Scientist: The target is the human KIAA0992 protein, with this sequence: GSSGSSGFRPHFLQAPGDLTVQEGKLCRMDCKVSGLPTPDLSWQLDGKPVRPDSAHKMLVRENGVHSLIIEPVTSRDAGIYTCIATNRAGQNSFSLELVVAAKESGPSSG

The starting minibinder is: SAIREYVNDIREAVENKEREFREGGSLRNVMRNAAALRRALQDLLAFVRRVGEHQFVRRIRRLLRRAERLMRRVARAQ

Co-folded model of the target and the binder:
Amino acid sequence: GSSGSSGFRPHFLQAPGDLTVQEGKLCRMDCKVSGLPTPDLSWQLDGKPVRPDSAHKMLVRENGVHSLIIEPVTSRDAGIYTCIATNRAGQNSFSLELVVAAKESGPSSG
Amino acid sequence: SAIREYVNDIREAVENKEREFREGGSLRNVMRNAAALRRALQDLLAFVRRVGEHQFVRRIRRLLRRAERLMRRVARAQ
């Protein structure tokens, strides 16, 4: 195939930082990506593909905005998420850590 | 053009991170995203020069200076 010189490899223009979400709640990871041609995105948790299902939704919006929505969050969702954007000109990625906090366990805050 | 739209998208992203910094957002997140925008601008500058779209060079360089300034302000605040 042709080289990537005719396009512009993906760049994440906005990416979320690390997150802490209480077990049972909603987690939303929003990012904005550019690239020519329009990139394809995929998500991994600890290096394994995140598959869409009733608790894991992937939304594609206009202007390069993508979302991974996890509801309800469980302890199995904790870890390092990587979003990978690819087009024929190259690829790029970002990672973040999701920490899942147990349901409220007591008053010792601080 | 697609290049013009991309330049506009990056400008909006820089402005969003500048606002996030002013509003007390995560310094780590602002730094990471600003560095990504700096890299995007460097690559875009090389691309527009390669394809002869020189009319965008000045605007891209101005945005690059803004992203670098933001990174320095974040570093100072850390």

Colleague: None of these binders has been made or assayed, so the structures and the effects on binding are all predictions.

Scientist: What happens with Arg28 to Leu, in the binder's second helix?

Colleague: The mutation is predicted to be neutral. Arg28 only grazes the target's Asp18, and leucine finds no lasting partner, so there seems little to lose. The binder's Phe47 picks up contacts with the target's Ser6 and Leu36, to no net benefit. The starting design remains the running best.

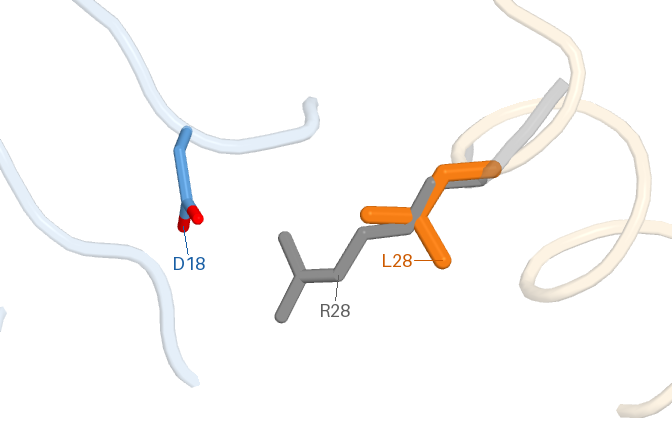
Binder Arg28 to Leu near the target's Asp18, with the old side chain gray, the new one orange and target residues blue. In every panel, a dashed line is a polar contact in that particular model; the text follows the consensus of the predictions, so the two can differ.

Scientist: And Arg32 to Phe together with Leu37 to Ile, in the same helix?

Colleague: Computed binding goes down. Arg32 hydrogen-bonds to the target backbone at Pro16 and Ser95, which a phenylalanine side chain cannot do. Leu37 rests against the target's Leu13, whereas isoleucine, which branches closer to the backbone, makes no stable contact. This mutant cannot tell us which loss matters, and neither mutation is kept.

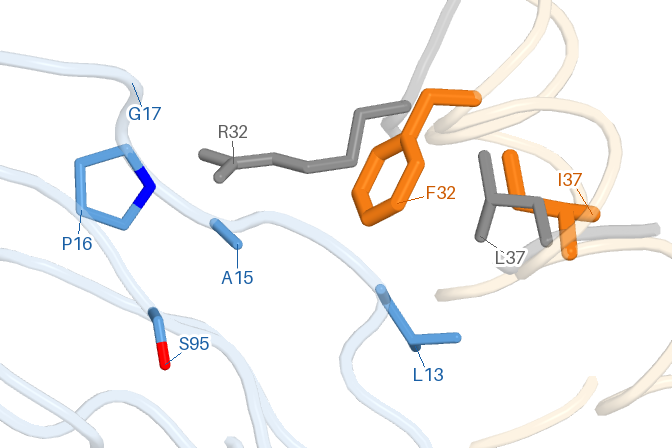
Binder Arg32 to Phe and Leu37 to Ile, with the target's Leu13, Ala15, Pro16, Gly17 and Ser95.

Scientist: How about Arg32 to Ile with Asp43 to Met?

Colleague: That pair is predicted to be strongly deleterious and is dropped. Asp43, also in the second helix, forms a salt bridge with the target's Arg9, hydrogen-bonds to its His11, and lies against both His11 and Phe8. Methionine has no charge to offer, and isoleucine cannot replace the hydrogen bonds of Arg32. The mutant has no reliable placement on the target, so its new contacts cannot be described.

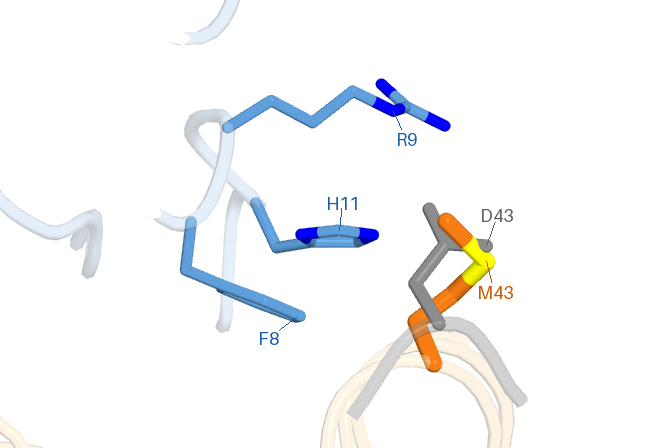
Binder Asp43 to Met, with the target's Phe8, Arg9 and His11.

Scientist: What does Asp43 to Asn do by itself?

Colleague: Computed binding goes down sharply, so aspartate stays. Asparagine has nearly the same shape and still touches and hydrogen-bonds to the target's His11. But the salt bridge to the target's Arg9 is gone, as is the contact with Phe8. Since the main chemical difference is the negative charge, I infer that this site needs it.

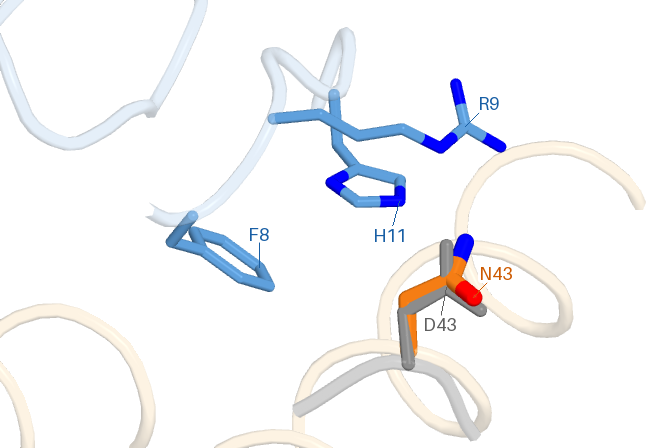
Binder Asp43 to Asn beside the target's Phe8, Arg9 and His11.

Scientist: What about Ala36 to Asn in the second helix, plus Ala67 to Val in the third?

Colleague: Together they are predicted to be strongly beneficial, and this mutant becomes the running best. The contacts do not really explain it. Ala36 brushes the target's Phe12, asparagine only brushes His11 and Phe12, and binder position 67 has no firm contact before or after. Elsewhere, the binder's Tyr6 gains a hydrogen bond to the target's Ser34 and Phe47 reaches its Ser6, while Leu44 leaves its Phe8. The binder may settle a little differently, but neither mutation can be credited alone.

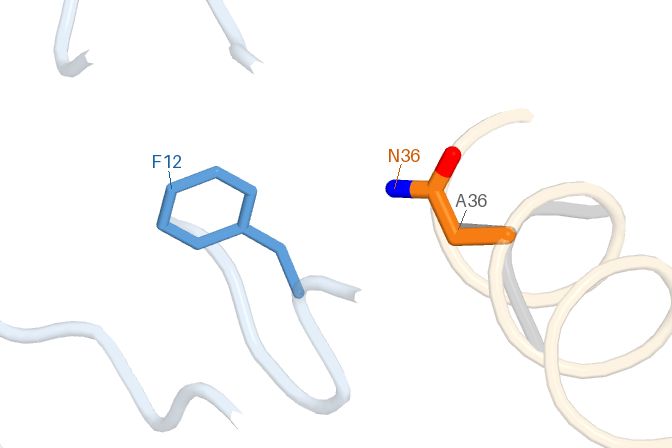
Binder Ala36 to Asn near the target's Phe12.

Scientist: On that background, what comes of Asn29 to His?

Colleague: It is predicted to be highly deleterious. Asn29, early in the second helix, lies against the target's Gly17 and hydrogen-bonds to its backbone. Histidine preserves both interactions and also touches the target's Pro16, while the binder's Leu44 returns to the target's Phe8. Nothing there accounts for the drop. The running best keeps Asn29.

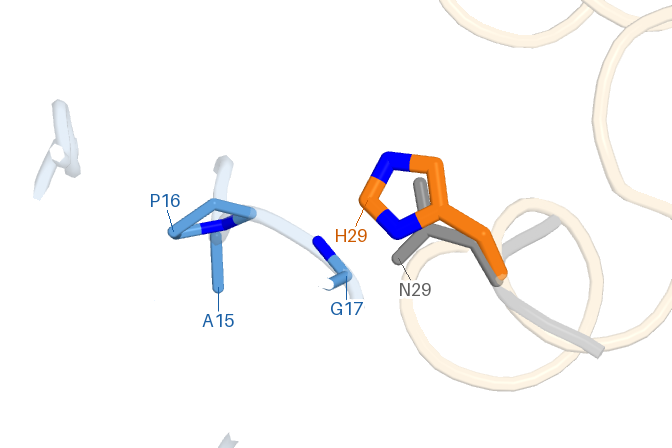
Binder Asn29 to His, with the target's Ala15, Pro16 and Gly17.

Scientist: And Asn29 to Pro?

Colleague: Here too, computed binding goes down a long way, and the mutation is discarded. Proline still touches the target's Gly17 but cannot donate a hydrogen bond, and it may constrain the start of the helix. Histidine retains that bond and also fares badly, so the missing bond cannot be a general explanation for this position.

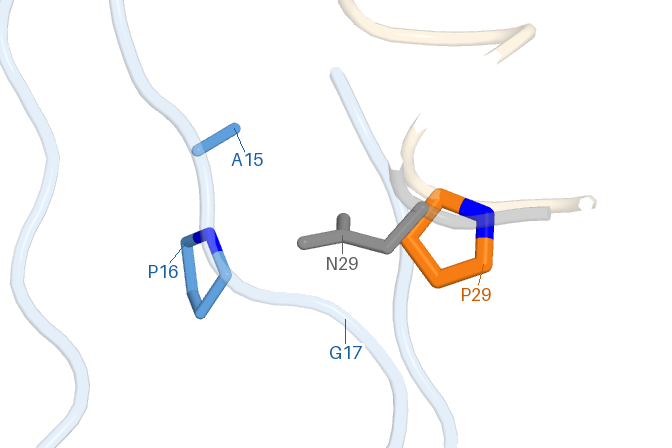
Binder Asn29 to Pro alongside the target's Ala15, Pro16 and Gly17.

Scientist: Over in the first helix, how does Tyr6 to Ile fare?

Colleague: Computed binding goes up, making this the new running best. Tyrosine lies against the target's Phe8, Leu13 and Ser34, with a hydrogen bond to the serine. Isoleucine retains Phe8 and trades the rest for the target's Leu36. The binder's Ala2 and Phe47 also gain contact with that leucine, and Leu44 regains Phe8. A smaller aliphatic side chain plausibly lets both helices close around this hydrophobic patch, outweighing the lost hydrogen bond.

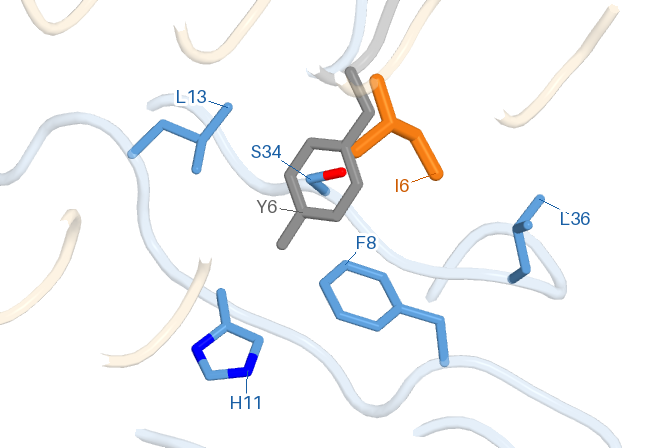
Binder Tyr6 to Ile among the target's Phe8, His11, Leu13, Ser34 and Leu36.

Scientist: Further along that helix, what about Ala13 to Gly?

Colleague: The predicted effect is neutral. The alanine's methyl group touches the target's Leu13, while glycine, with no side chain, just skims Gln14. That small contact appears dispensable. The running best is unchanged.

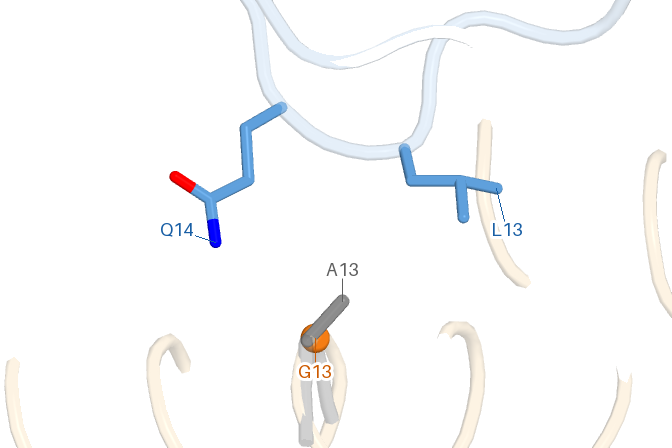
Binder Ala13 to Gly near the target's Leu13 and Gln14.

Scientist: What does Arg50 to Leu do, late in the second helix?

Colleague: Computed binding holds about level, so the mutation is not adopted. Arg50 makes only glancing contact with the target's Ser5 and Gly7, and leucine with Ser5 alone. At this fringe of the interface, neither a charge nor a hydrophobic group seems to have much to engage.

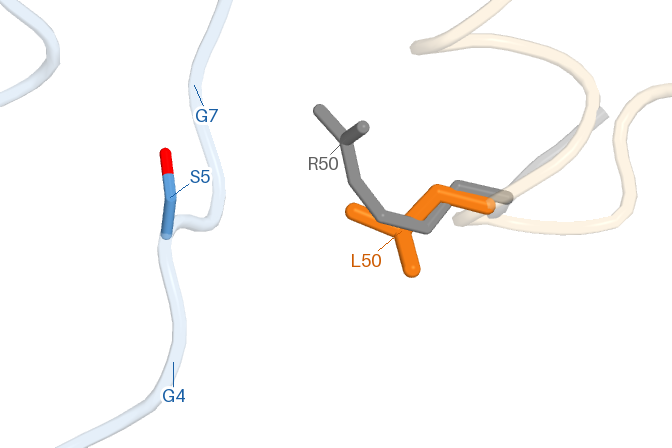
Binder Arg50 to Leu, with the target's Gly4, Ser5 and Gly7.

Scientist: Suppose the charge is reversed at binder position 32, with Arg32 to Glu?

Colleague: That is predicted to be neutral. In the running best, Arg32 hydrogen-bonds to the target backbone at Ala15, Pro16 and Ser95. Glutamate holds on to none of them, though the binder's Asn29 gains a bond to the backbone of the target's Ala15. Arginine stays, but its bonds may be worth less than they look.

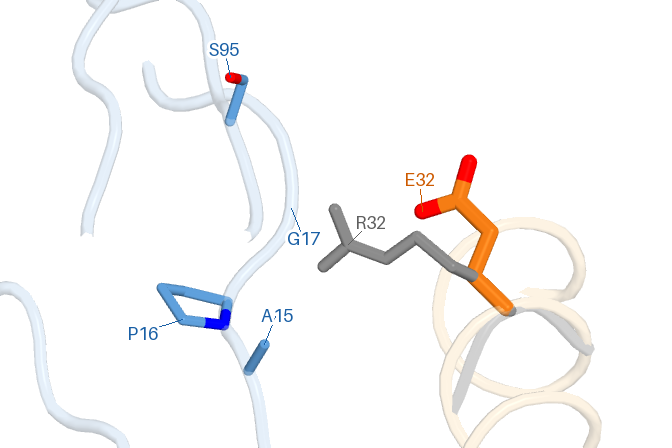
Binder Arg32 to Glu near the target's Ala15, Pro16, Gly17 and Ser95.

Scientist: What about Asp9 to Gly in the first helix, combined with Leu44 to Arg in the second?

Colleague: The combination is predicted to be severely deleterious and is not carried forward. Glycine gives up the salt bridge from Asp9 to the target's Lys32, and it tends to loosen a helix. Arginine still touches the target's Phe8, as Leu44 does, and adds a hydrogen bond to Ser34, but it brings a charge into the hydrophobic patch. The binder's Ala2 and Ile6 both lose the target's Leu36. Either mutation could be responsible, and a new salt bridge between the binder's Arg28 and the target's Asp18 does not compensate.

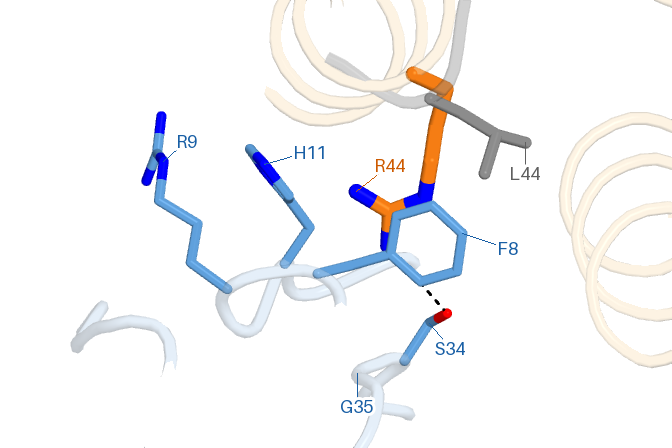
Binder Leu44 to Arg, with the target's Phe8, Arg9, His11, Ser34 and Gly35.

Scientist: And Arg32 to Ala?

Colleague: Computed binding is essentially unchanged, as is the running best. Alanine loses the arginine's bonds to the target backbone, and no replacement appears. Together with the glutamate result, that suggests they are optional. It also casts suspicion on Leu37 to Ile and Asp43 to Met in the earlier pairs, although those have a different background and put bulkier hydrophobic residues at position 32.

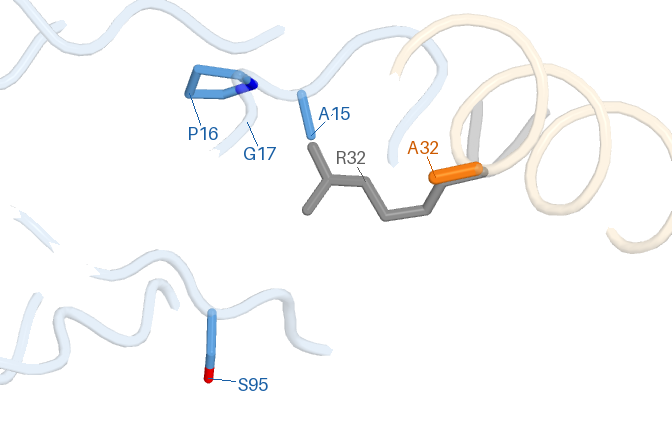
Binder Arg32 to Ala, with the target's Ala15, Pro16, Gly17 and Ser95.

Scientist: How does Ile6 to Leu with Ala40 to Val turn out?

Colleague: It is predicted to be deleterious, and both mutations are left out. Leucine keeps the target's Phe8 and Leu36 and adds Ser34. Valine, in the second helix, keeps the alanine's contact with the target's His11 and adds Leu13. The binder's Asn36 also gains a bond to the backbone of the target's Phe12. But the binder's Leu37 loses the target's Leu13, and Arg32 and Asn33 lose their bonds to the target backbone at Pro16 and Ala15, respectively. The altered packing may push that stretch of helix away, though the two mutations cannot be separated.

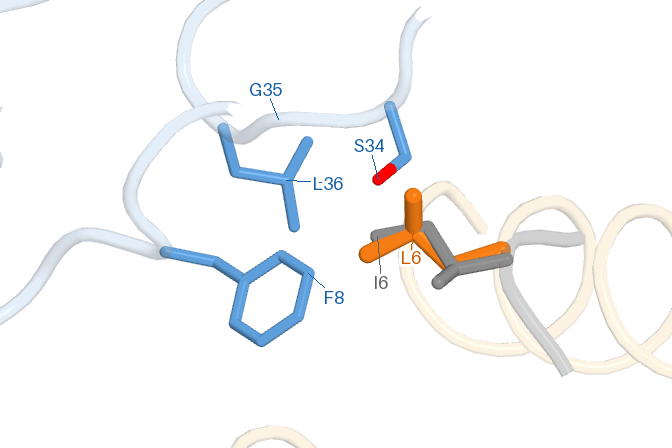
Binder Ile6 to Leu beside the target's Phe8, Ser34, Gly35 and Leu36.

Scientist: What about Ala40 to Phe along with Asp43 to His?

Colleague: Computed binding goes down steeply, so the running best stands. Phenylalanine spreads beyond the target's His11 to Phe8, Leu13 and Ser34, while the binder's Phe47 loses the target's Leu36. Histidine touches the target's Phe8 and His11 but forfeits the salt bridge to Arg9 and the hydrogen bond to His11. Given the Asp43 to Asn result, losing the charge could be enough, so the effect of the large ring at position 40 is uncertain.

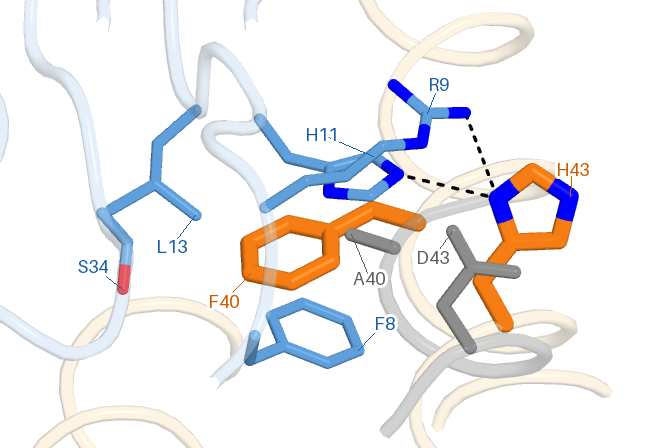
Binder Ala40 to Phe and Asp43 to His, with the target's Phe8, Arg9, His11, Leu13 and Ser34.

Scientist: What if Asn29 to His comes with Asn33 to Gln?

Colleague: This mutant is predicted to be neutral and is not taken up. In the running best, Asn29 only skirts the target loop from Ala15 to Gly17. Histidine rests on Pro16 and bonds to the Ala15 backbone, and glutamine preserves the bond Asn33 makes to that same residue. The binder's Arg32 loses its bond to the target's Pro16. Histidine's earlier penalty evidently depends on context, and either Gln33 or the Ile6 now present could make the difference.

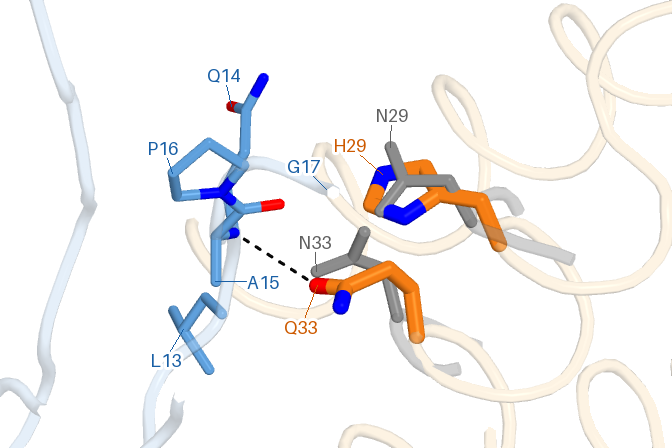
Binder Asn29 to His and Asn33 to Gln, along the target's Leu13, Gln14, Ala15, Pro16 and Gly17.

Scientist: And Ile10 to Lys, in the first helix, with Asn36 to Gln?

Colleague: They are predicted to be heavily deleterious, and neither is retained. Lysine still lies against the target's Leu13, as Ile10 does, and adds a hydrogen bond to Ser34. Glutamine swaps the asparagine's faint contacts for a bond to the target's Asn92. Meanwhile the binder's Ala2 and Ile6 lose the target's Leu36, and Asp9 no longer rests against its Lys32. A charge in a hydrophobic spot may displace the first helix, but the glutamine could contribute too.

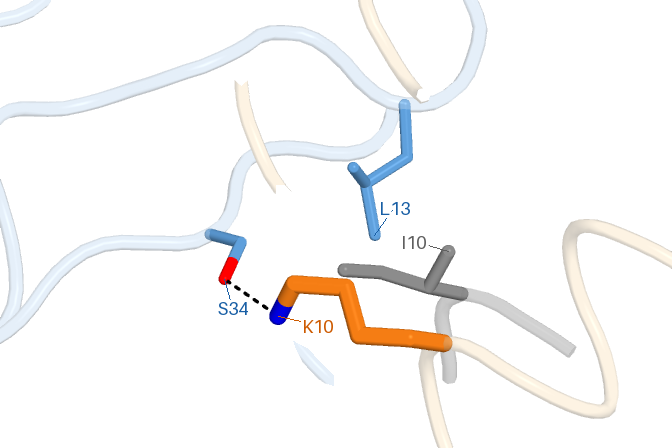
Binder Ile10 to Lys near the target's Leu13 and Ser34.

Scientist: What happens with Leu37 to Asp and Ala40 to Gly?

Colleague: Computed binding goes down, and the pair is set aside. Leu37 loses its hold on the target's Leu13, with aspartate only brushing that residue and Phe12. Glycine likewise gives up the alanine's packing against the target's His11. The binder's Lys17 gains a bond to the backbone of the target's Leu13, which apparently cannot make up for the lost nonpolar contact.

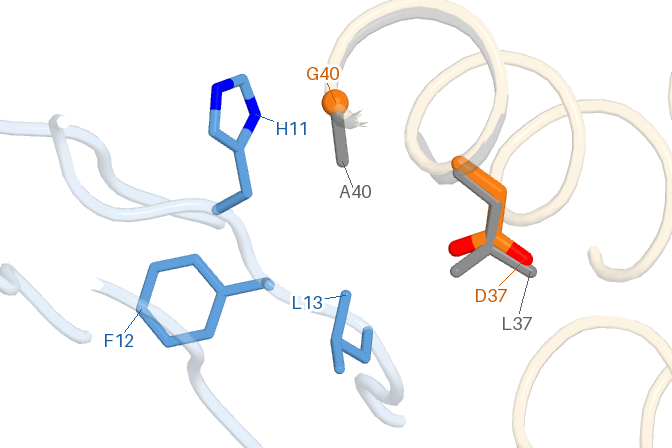
Binder Leu37 to Asp and Ala40 to Gly, with the target's His11, Phe12 and Leu13.

Scientist: Which design comes out best overall?

Colleague: The one carrying Tyr6 to Ile, Ala36 to Asn and Ala67 to Val. Its computed binding is far better than the starting design's, and its interface is predicted with confidence. The sequence is: SAIREIVNDIREAVENKEREFREGGSLRNVMRNAANLRRALQDLLAFVRRVGEHQFVRRIRRLLRRVERLMRRVARAQ

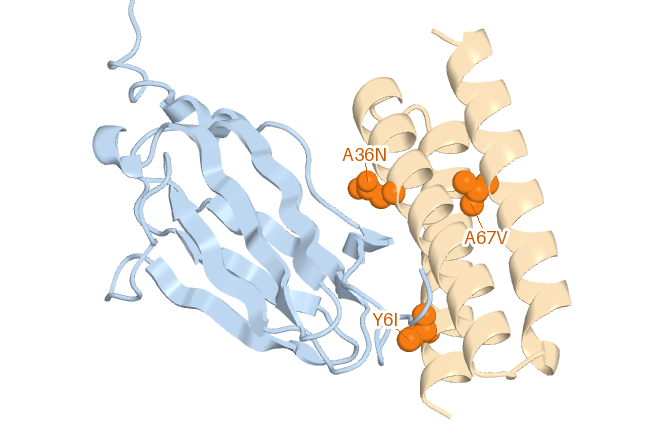
The final complex, with the target pale blue, the binder pale orange and the side chains that differ from the start as orange spheres.

Scientist: So what does this target want from a binder?

Colleague: The predictions favor a negative charge at binder position 43, where aspartate pairs with the target's Arg9 and hydrogen-bonds to His11. They also favor hydrophobic cover for the target's Phe8 and Leu36, supplied by Ala2, Ile6, Leu44 and Phe47, with isoleucine preferred to tyrosine at position 6. The binder's Asn36 and Val67 are favored as a pair, for unclear reasons.

Combined mutations give weaker support for keeping the binder's Ile10 and Leu37 against the target's Leu13, a small Ala40 against its His11, and Asp9 opposite its Lys32. An amide at binder position 33 suits the backbone of the target's Ala15. Binder positions 13, 28, 32 and 50 tolerate the single mutations tried, while asparagine is the safest choice at 29.

The predictions argue against neutralizing Asp43 and, more tentatively, against charges at binder positions 10, 37 and 44. They give no reason to chase extra hydrogen bonds at the expense of the hydrophobic packing.